Mutations in a minibinder against the ferredoxin-type protein NapF

The target is the ferredoxin-type protein NapF from Gammaproteobacteria.

Target sequence: MSQSINQSRRNLFSRRKSNVTRPPWSKVDEQFTDNCTRCNKCITACETNIIKQGDGGFPEIDFSLGECTFCQLCVDACPEPVFDLTQPLPWSITASIKDSCLTYQGVWCQSCKDACDPRAISFVMAVGQVPKPVIDTDACTGCGACVSPCPADAIQICNSG

Starting binder sequence: QTRKERKERIRKKKIRRKIKKQISIIQNKIQIKFNKFLEKIYNNNKSSKTLKLTQILLREMTKFMIRQYEYYLRIVDKILQ

This is the structural model for those sequences.
């Protein structure tokens, strides 16, 4: 039955988890999941409590809970070779604005800019329209601070590549 | 910084952001309701004068909401600094 096969294929795509964010400085996902023992020491160590158990029991970042402060406590707590501090950047994720943003609906808002410590978010003026957010992906650290303040939940943090 | 000072700074930042989010949500709801009210006024009397009036009121309400938002944020920052 083709519906049964289609459901199996959807499950396989879900298990790939390409949009999952591991803690900062994580090795590539295959090396991370191969070596992580799911001990939860990184979850307990996170000072902002944004690391949760995800699929397969592996740690994931949930930016709806807060921001990453890049404190490295998760790295320090982990006894396994799943992190690499020699990486020049903690990760390659950046913020993006979804169509649900209130400014696209003609409602003024700047909550994400107010929360953005690296000043990666600016609002561009347009004639006859409320200002709209633009994210400088070079300045964005991927910290997720802008996610929870958004009243429309219009901000996602994902890989730019 | 000590661990205690760092934890207190993180706690204050979280509270500040939670309050600012609630202010933003309330303000956005007010603006949406005001926009719907202006739409009803125009639909009740579709004329160039009514259209111009509702456009002016929308612009002035938006300016007012921006000033109030910025004012409330300054108050929150002062109290929770």
């Amino acid at each position: 039955m083709s519906q049964s096969i289609n459901q199996s294929r959807r499950n396989l795509f879900s298990r790939r988890k390409s949009n999952v964010t591991r803690p900062p400085w994580s090795k590539v996902d295959e090396q991370f999941t191969d070596n992580c023992t799911r001990c939860n020491k990184c979850i307990t160590a996170c000072e902002t409590n944004i690391i949760k158990q995800g699929d397969g029991g592996f740690p994931e970042i949930d930016f709806s809970l807060g921001e990453c402060t890049f404190c490295q406590l998760c790295v320090d707590a982990c006894p396994e070779p799943v992190f690499d501090l020699t990486q020049p950047l903690p990760w390659s994720i950046t913020a993006s604005i979804k169509d649900s943003c209130l400014t696209y609906q003609g409602v003024w808002c700047q909550s994400c800019k107010d929360a953005c410590d690296p000043r990666a978010i600016s609002f561009v003026m347009a004639v006859g329209q409320v200002p709209k957010p633009v994210i400088d992906t070079d300045a964005c650290t991927g910290c997720g601070a802008c996610v929870s303040p958004c009243p429309a939940d219009a901000i996602q943090i994902c890989n730019s590549g | 910084q000590t661990r205690k000072e760092r934890k207190e700074r993180i706690r204050k930042k979280k509270i500040r952001r939670k309050i600012k989010k609630q202010i933003s949500i309330i303000q956005n709801k007010i603006q949406i309701k005001f926009n719907k009210f202006l739409e009803k006024i125009y639909n009740n009397n579709k004329s160039s004068k009514t259209l111009k009036l509702t456009q002016i009121l929308l612009r002035e309400m938006t300016k007012f909401m921006i000033r109030q938002y910025e004012y409330y944020l300054r108050i929150v920052d002062k109290i929770l600094q």

All structures and binding outcomes described here are computed predictions, not measurements.

The first candidate combines Q31V and I66F. Gln31, on the binder's first helix, packs against the target's Val107 and hydrogen-bonds to the backbone of its Trp108, while Ile66, on the second helix, rests on that tryptophan. The pair is expected to reduce affinity, so the starting sequence remains the working design. The model cannot place this variant on the target reliably. A valine side chain cannot make glutamine's hydrogen bond, and phenylalanine may be too bulky, but neither mutation can be blamed alone.

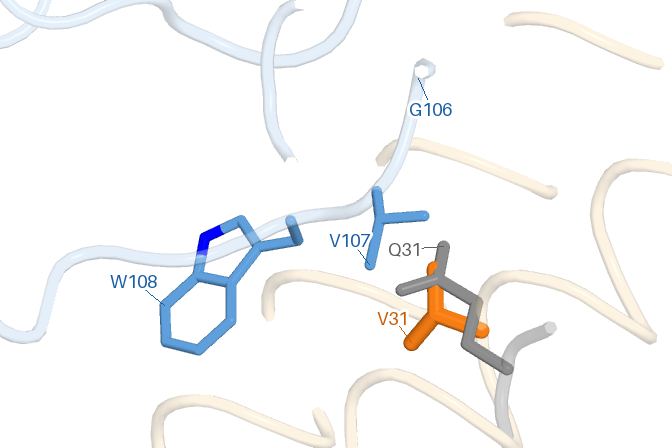
The Q31V site beside the target's Gly106, Val107 and Trp108, with the old side chain in gray, the new one in orange and target residues in blue. The close-ups each come from a single predicted structure, whose polar contacts are dashed; some don't hold up in repeat predictions, and the text doesn't count them.

The next candidate pairs N28A with I66K. Asn28 of the first helix lies against the target's Leu102 and Val107, and Ile66 against its Trp108. The predicted effect is strongly positive, and both mutations enter the working design. Ala28 only grazes the two aliphatic residues, while Lys66 keeps the tryptophan contact. The binder's Arg17 gains packing on target Pro149, and its Lys21 shifts its packing from target Ser148 to Pro151. Alanine may spare a polar amide from burial on a nonpolar patch, and lysine offers a flexible chain and a positive charge that could suit an aromatic ring. Their shares of the gain are unknown.

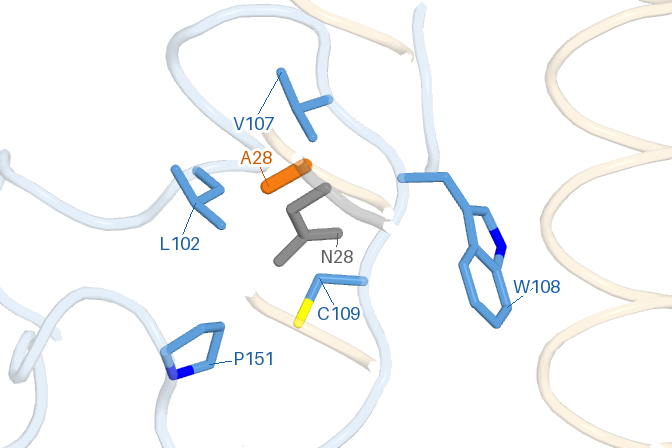
N28A among the target's Leu102, Val107, Trp108 and Pro151.

T62L replaces a second-helix threonine that lies against the target's Trp108 in the starting complex. Predicted affinity is essentially unchanged, and threonine stays. Leu62 packs on target Val130, and the binder's Lys14 and Gln31 gain contacts with target Thr48 and Trp108, respectively. The larger nonpolar side chain apparently offers no net advantage.

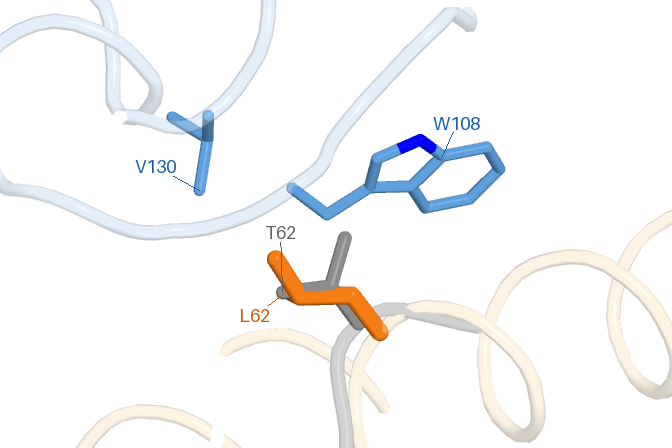
T62L with the target's Trp108 and Val130.

L73K alters a leucine farther along the second helix that scarcely reaches the target's Asp114. This mutation is expected to enhance affinity and is carried forward. Lys73 forms a salt bridge with Asp114, although the binder's Arg17 loses its packing on target Pro149. The likely benefit is that a carboxylate now faces a complementary charge in place of a hydrocarbon.

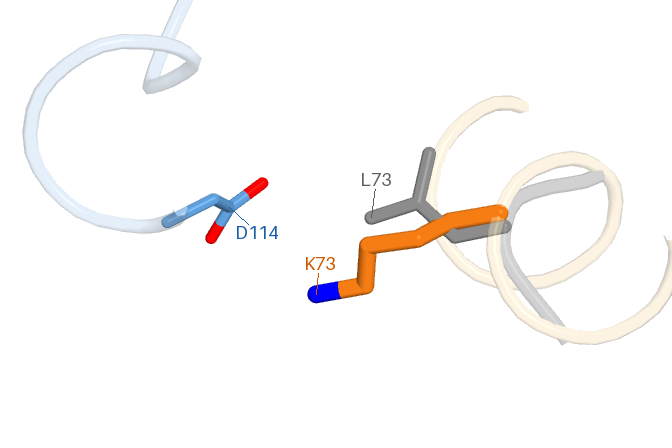
L73K beside the target's Asp114.

In L58H, the residue replaced is a second-helix leucine in marginal contact with the target's Gly106. The predicted effect is positive, and His58 joins the working design. It hydrogen-bonds to the Gly106 backbone, while the bond between binder Ser24 and target Ser111 disappears. Glycine gives a leucine little to pack against but leaves its backbone accessible, which probably favors a polar partner.

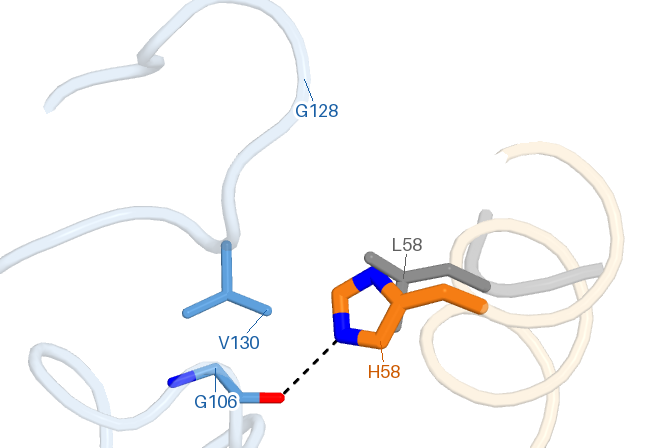
L58H near the target's Gly106, Gly128 and Val130.

K21I changes a first-helix lysine that hydrogen-bonds to the backbone of the target's Ser148, packs against its Ser148 and Pro149, and forms a salt bridge with its Asp153. The mutation is expected to reduce affinity and is set aside. Ile21 preserves the packing but makes neither polar interaction, and other contacts rearrange, including a return of the bond from binder Ser24 to target Ser111. The lost polar interactions are a plausible cause, though isoleucine's branched shape may also matter.

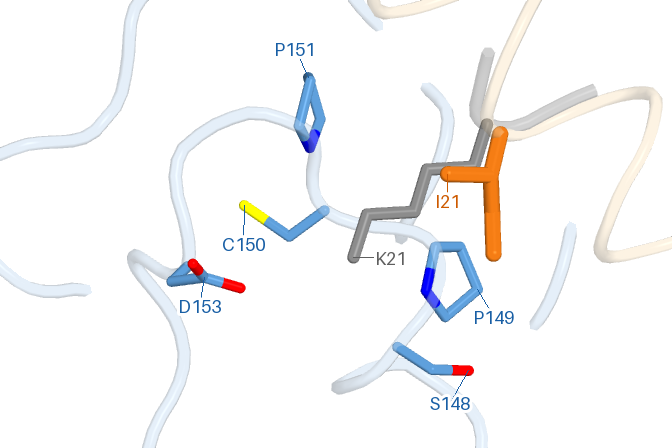
K21I with the target's Ser148, Pro149, Pro151 and Asp153.

I32M concerns a first-helix isoleucine that now only brushes the target's Leu102 and Val107. The predicted effect is neutral, so the working design keeps Ile32. Methionine touches the same pair just as lightly, suggesting that its extra reach finds no additional surface.

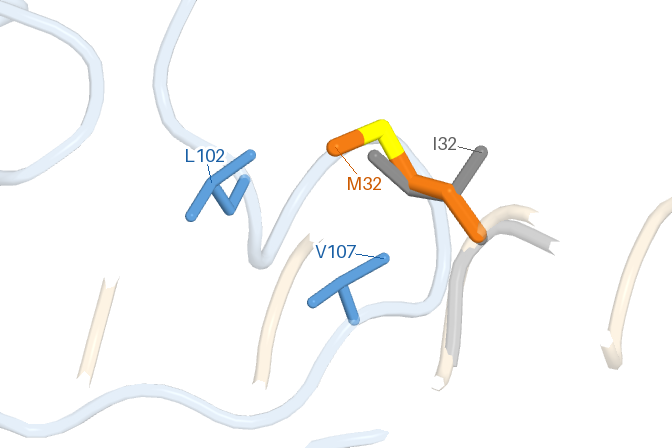
I32M beside the target's Leu102 and Val107.

The candidate K13T replaces a first-helix lysine that forms salt bridges with the target's Glu67 and Asp117. Little change in affinity is expected, and Lys13 is retained. Thr13 hardly reaches Glu67, and the binder's Lys14 and Arg17 lose their hydrogen bonds to the target backbone. Both gain packing contacts, however, and binder Lys20 pairs with target Asp114. Neighboring basic residues may thus make up for the missing lysine.

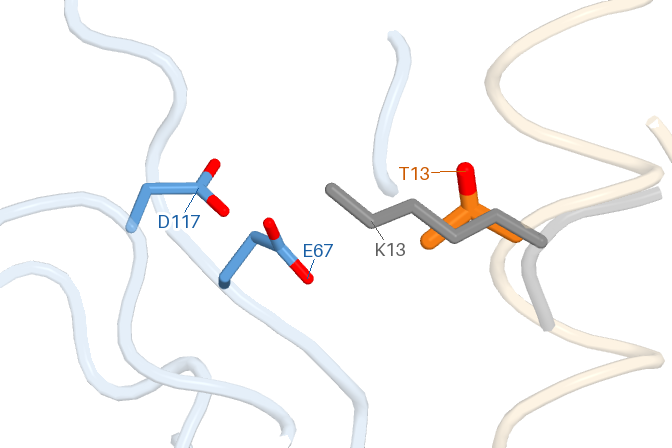
K13T with the target's Glu67 and Asp117.

R3E reverses the charge of an arginine near the binder's amino terminus that lightly touches the target's Glu47. Predicted affinity holds steady, and the mutation is not adopted. Glu3 has no persistent contact with the target, so the position is probably too peripheral for its charge to count.

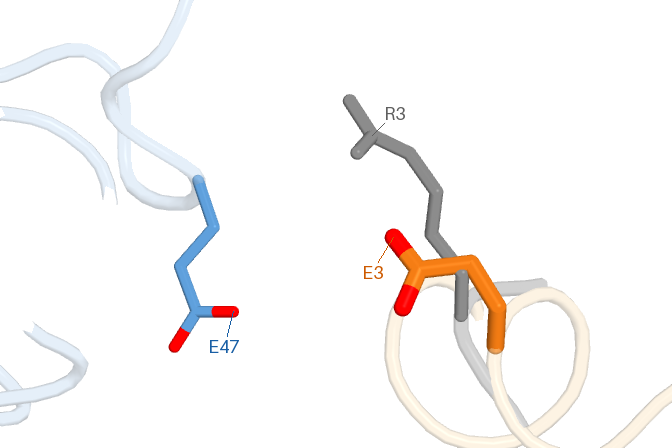
R3E and the target's Glu47.

R17M removes a first-helix arginine that forms a salt bridge with the target's Glu67 and a hydrogen bond to the backbone of its Ala115. No appreciable effect is predicted, and Arg17 stays. Met17 packs against target Pro149 instead. Exposed polar contacts compete with water, so this nonpolar contact may be worth about as much as those it replaces.

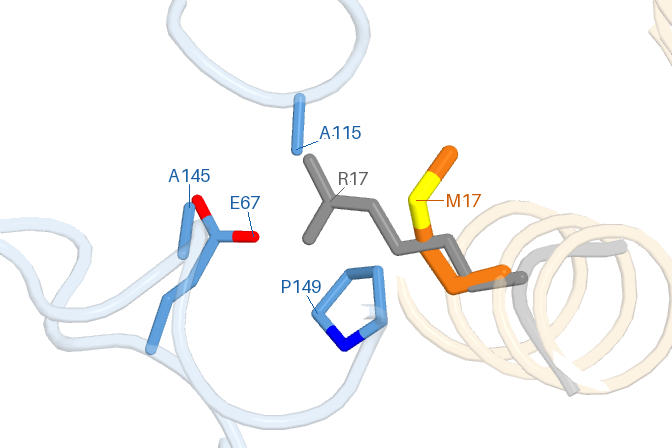
R17M among the target's Glu67, Ala115, Ala145 and Pro149.

Another candidate joins Q31H with I32M. Gln31 contacts the target's Val107 and bonds to its Trp108 backbone, while Ile32 sits at the edge of its Leu102 and Val107. Together the mutations are expected to leave affinity about where it is, and neither is kept. His31 preserves both of glutamine's interactions and adds packing on Trp108, and Met32 settles against Val107. Histidine seems an adequate substitute, although the added packing brings no evident gain.

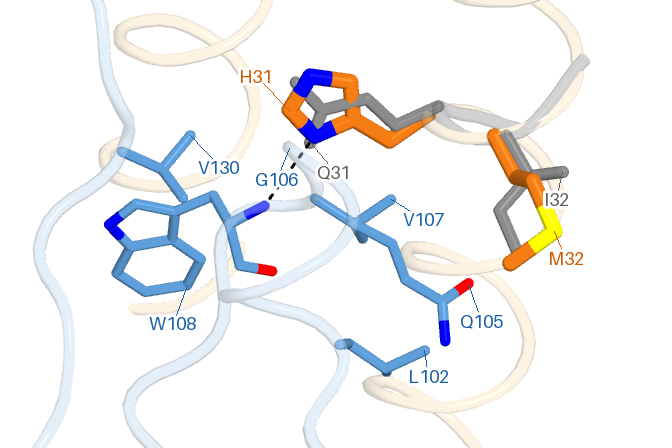
Q31H and I32M with the target's Leu102, Gly106, Val107 and Trp108.

K66R exchanges the second-helix lysine lying on the target's Trp108 for arginine. The predicted effect is neutral, and lysine remains. Arg66 rests on the same tryptophan, which suggests that either long, positively charged side chain serves.

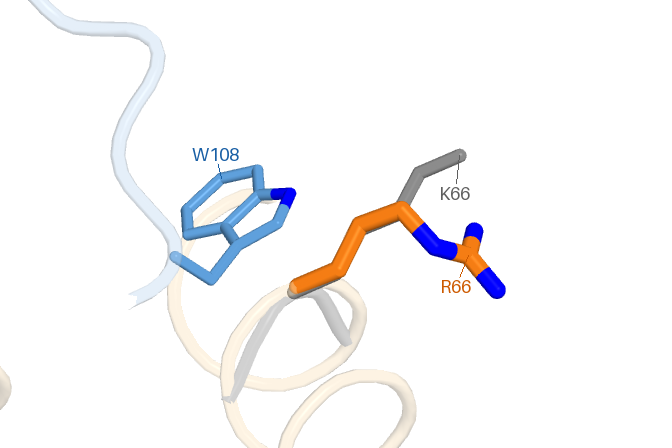
K66R beside the target's Trp108.

R3H returns to the binder's Arg3 and its glancing contact with target Glu47. Affinity is expected to stay much the same, and the working design is unchanged. His3 finds no stable partner, and binder Ile10 loses its packing on target Thr48. As with glutamate, the result suggests that position 3 contributes little.

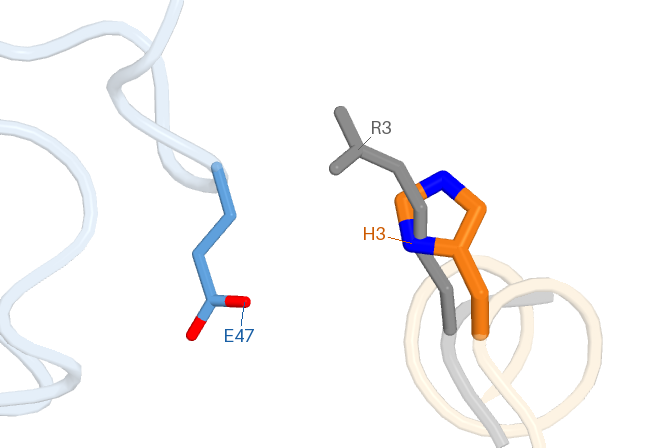
R3H and the target's Glu47.

Y69K replaces a second-helix tyrosine that packs against the target's Trp108. The predicted effect is negative, so Tyr69 is kept. Lys69 still touches Trp108 and adds a hydrogen bond to target Ser111. Among other shifts, binder Lys13 loses its salt bridge to target Asp117, and binder Arg17 its bond to target Ala115. Those interactions also vanish in K13T without a predicted penalty, so the likelier explanation is that a thin, flexible chain cannot match a broad aromatic ring against the tryptophan.

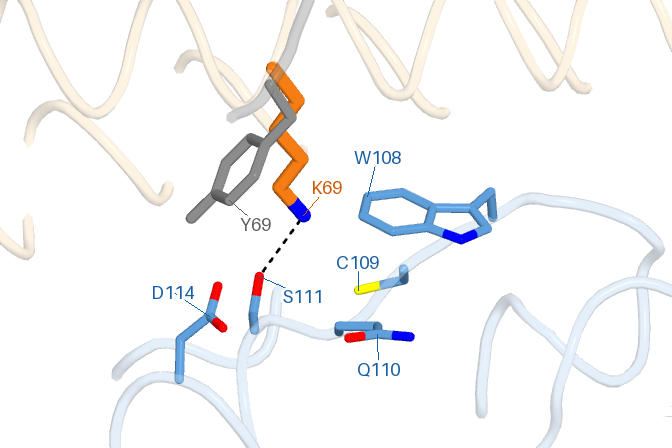
Y69K with the target's Trp108, Ser111 and Asp114.

I10W and N35L alter widely separated parts of the first helix together. Ile10 lies against the target's Glu47 and Thr48, and Asn35 hydrogen-bonds to the backbone of its Gly106. The candidate is predicted to bind about as well as the working design and is not carried forward. Trp10 spreads over target Thr48, Gly66 and Glu67, while Leu35 trades the hydrogen bond for packing on Gly106. Several other contacts shift, and the two mutations could be individually neutral or could offset each other.

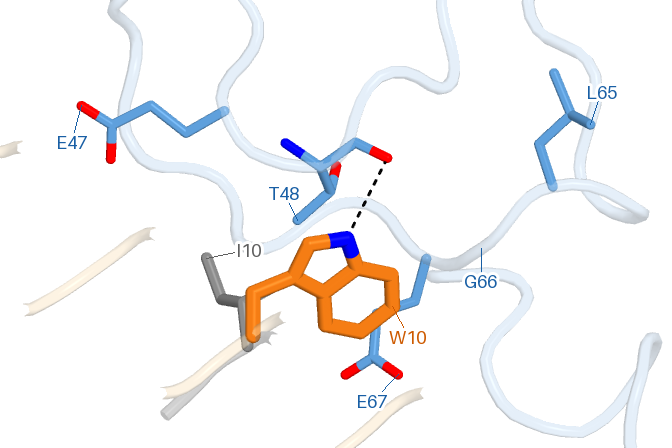
I10W among the target's Glu47, Thr48, Gly66 and Glu67.

E8K is combined with Q31H. Glu8, on the first helix, has no lasting contact with the target, whereas Gln31 engages the target's Val107 and Trp108 backbone. Predicted affinity shows no clear change, and neither mutation is adopted. Lys8 also lacks a steady partner. His31 packs on Val107 and Trp108 and bonds to the target backbone at Gly106 and Trp108. Here too, the richer contacts around histidine are not reflected in the outcome.

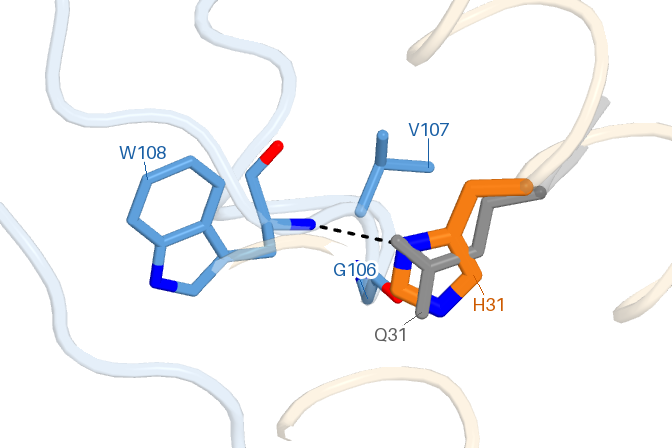
Q31H beside the target's Gly106, Val107 and Trp108.

K7H and K21L are tested together on the first helix. Lys7 just reaches the target's Glu47, while Lys21 engages its Ser148, Pro149 and Asp153. The predicted effect is neutral, and both lysines stay. His7 packs against Glu47 and hydrogen-bonds to it, and Leu21 lies on target Pro149 and Pro151 without lysine's polar interactions. Losing those interactions is therefore tolerable in some settings. Leucine may fit the prolines better than isoleucine does, or His7 may compensate for a loss at position 21, and this candidate cannot distinguish the two.

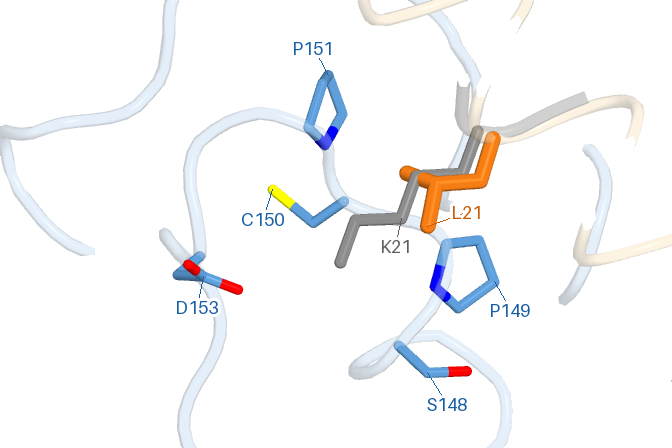
K21L with the target's Ser148, Pro149, Pro151 and Asp153.

The best design overall carries N28A, L58H, I66K and L73K. It is expected to have much higher affinity than the starting binder, and its interface is modelled with confidence.

Final binder sequence: QTRKERKERIRKKKIRRKIKKQISIIQAKIQIKFNKFLEKIYNNNKSSKTLKLTQILHREMTKFMKRQYEYYKRIVDKILQ

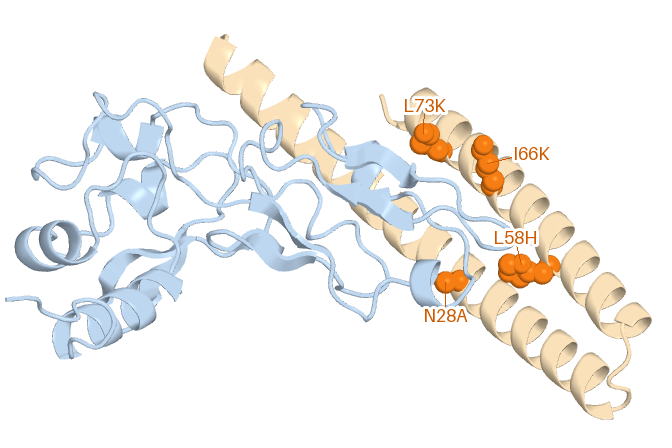
The whole final complex, with the target in pale blue, the binder in pale orange and the side chains that differ from the start as orange spheres.

The predictions favor a binder that closely complements the target's stretch from Leu102 to Asp114. The largest predicted gain comes jointly from a small alanine at binder position 28, facing target Leu102, and a lysine at 66, lying on target Trp108, where arginine serves equally well. Beside that tryptophan, the binder does better with an aromatic Tyr69 than with lysine. The predictions also favor a positive charge at binder position 73 to meet target Asp114, and polar side chains that can bond to the target's backbone: histidine at 58 for Gly106, and glutamine or histidine at 31 for Trp108. Across the interface, binder Lys21 suits the target loop from Ser148 to Asp153 by combining packing with polar interactions.

The mutations to avoid, by the same predictions, are K21I, Y69K and the pairing of Q31V with I66F. Binder positions 3, 13, 17, 32 and 62 tolerate the substitutions tried, even where salt bridges are lost. Added contacts alone often leave predicted affinity unchanged, whereas both single mutations that raise it replace a loosely engaged leucine with a side chain matched to a nearby polar group on the target.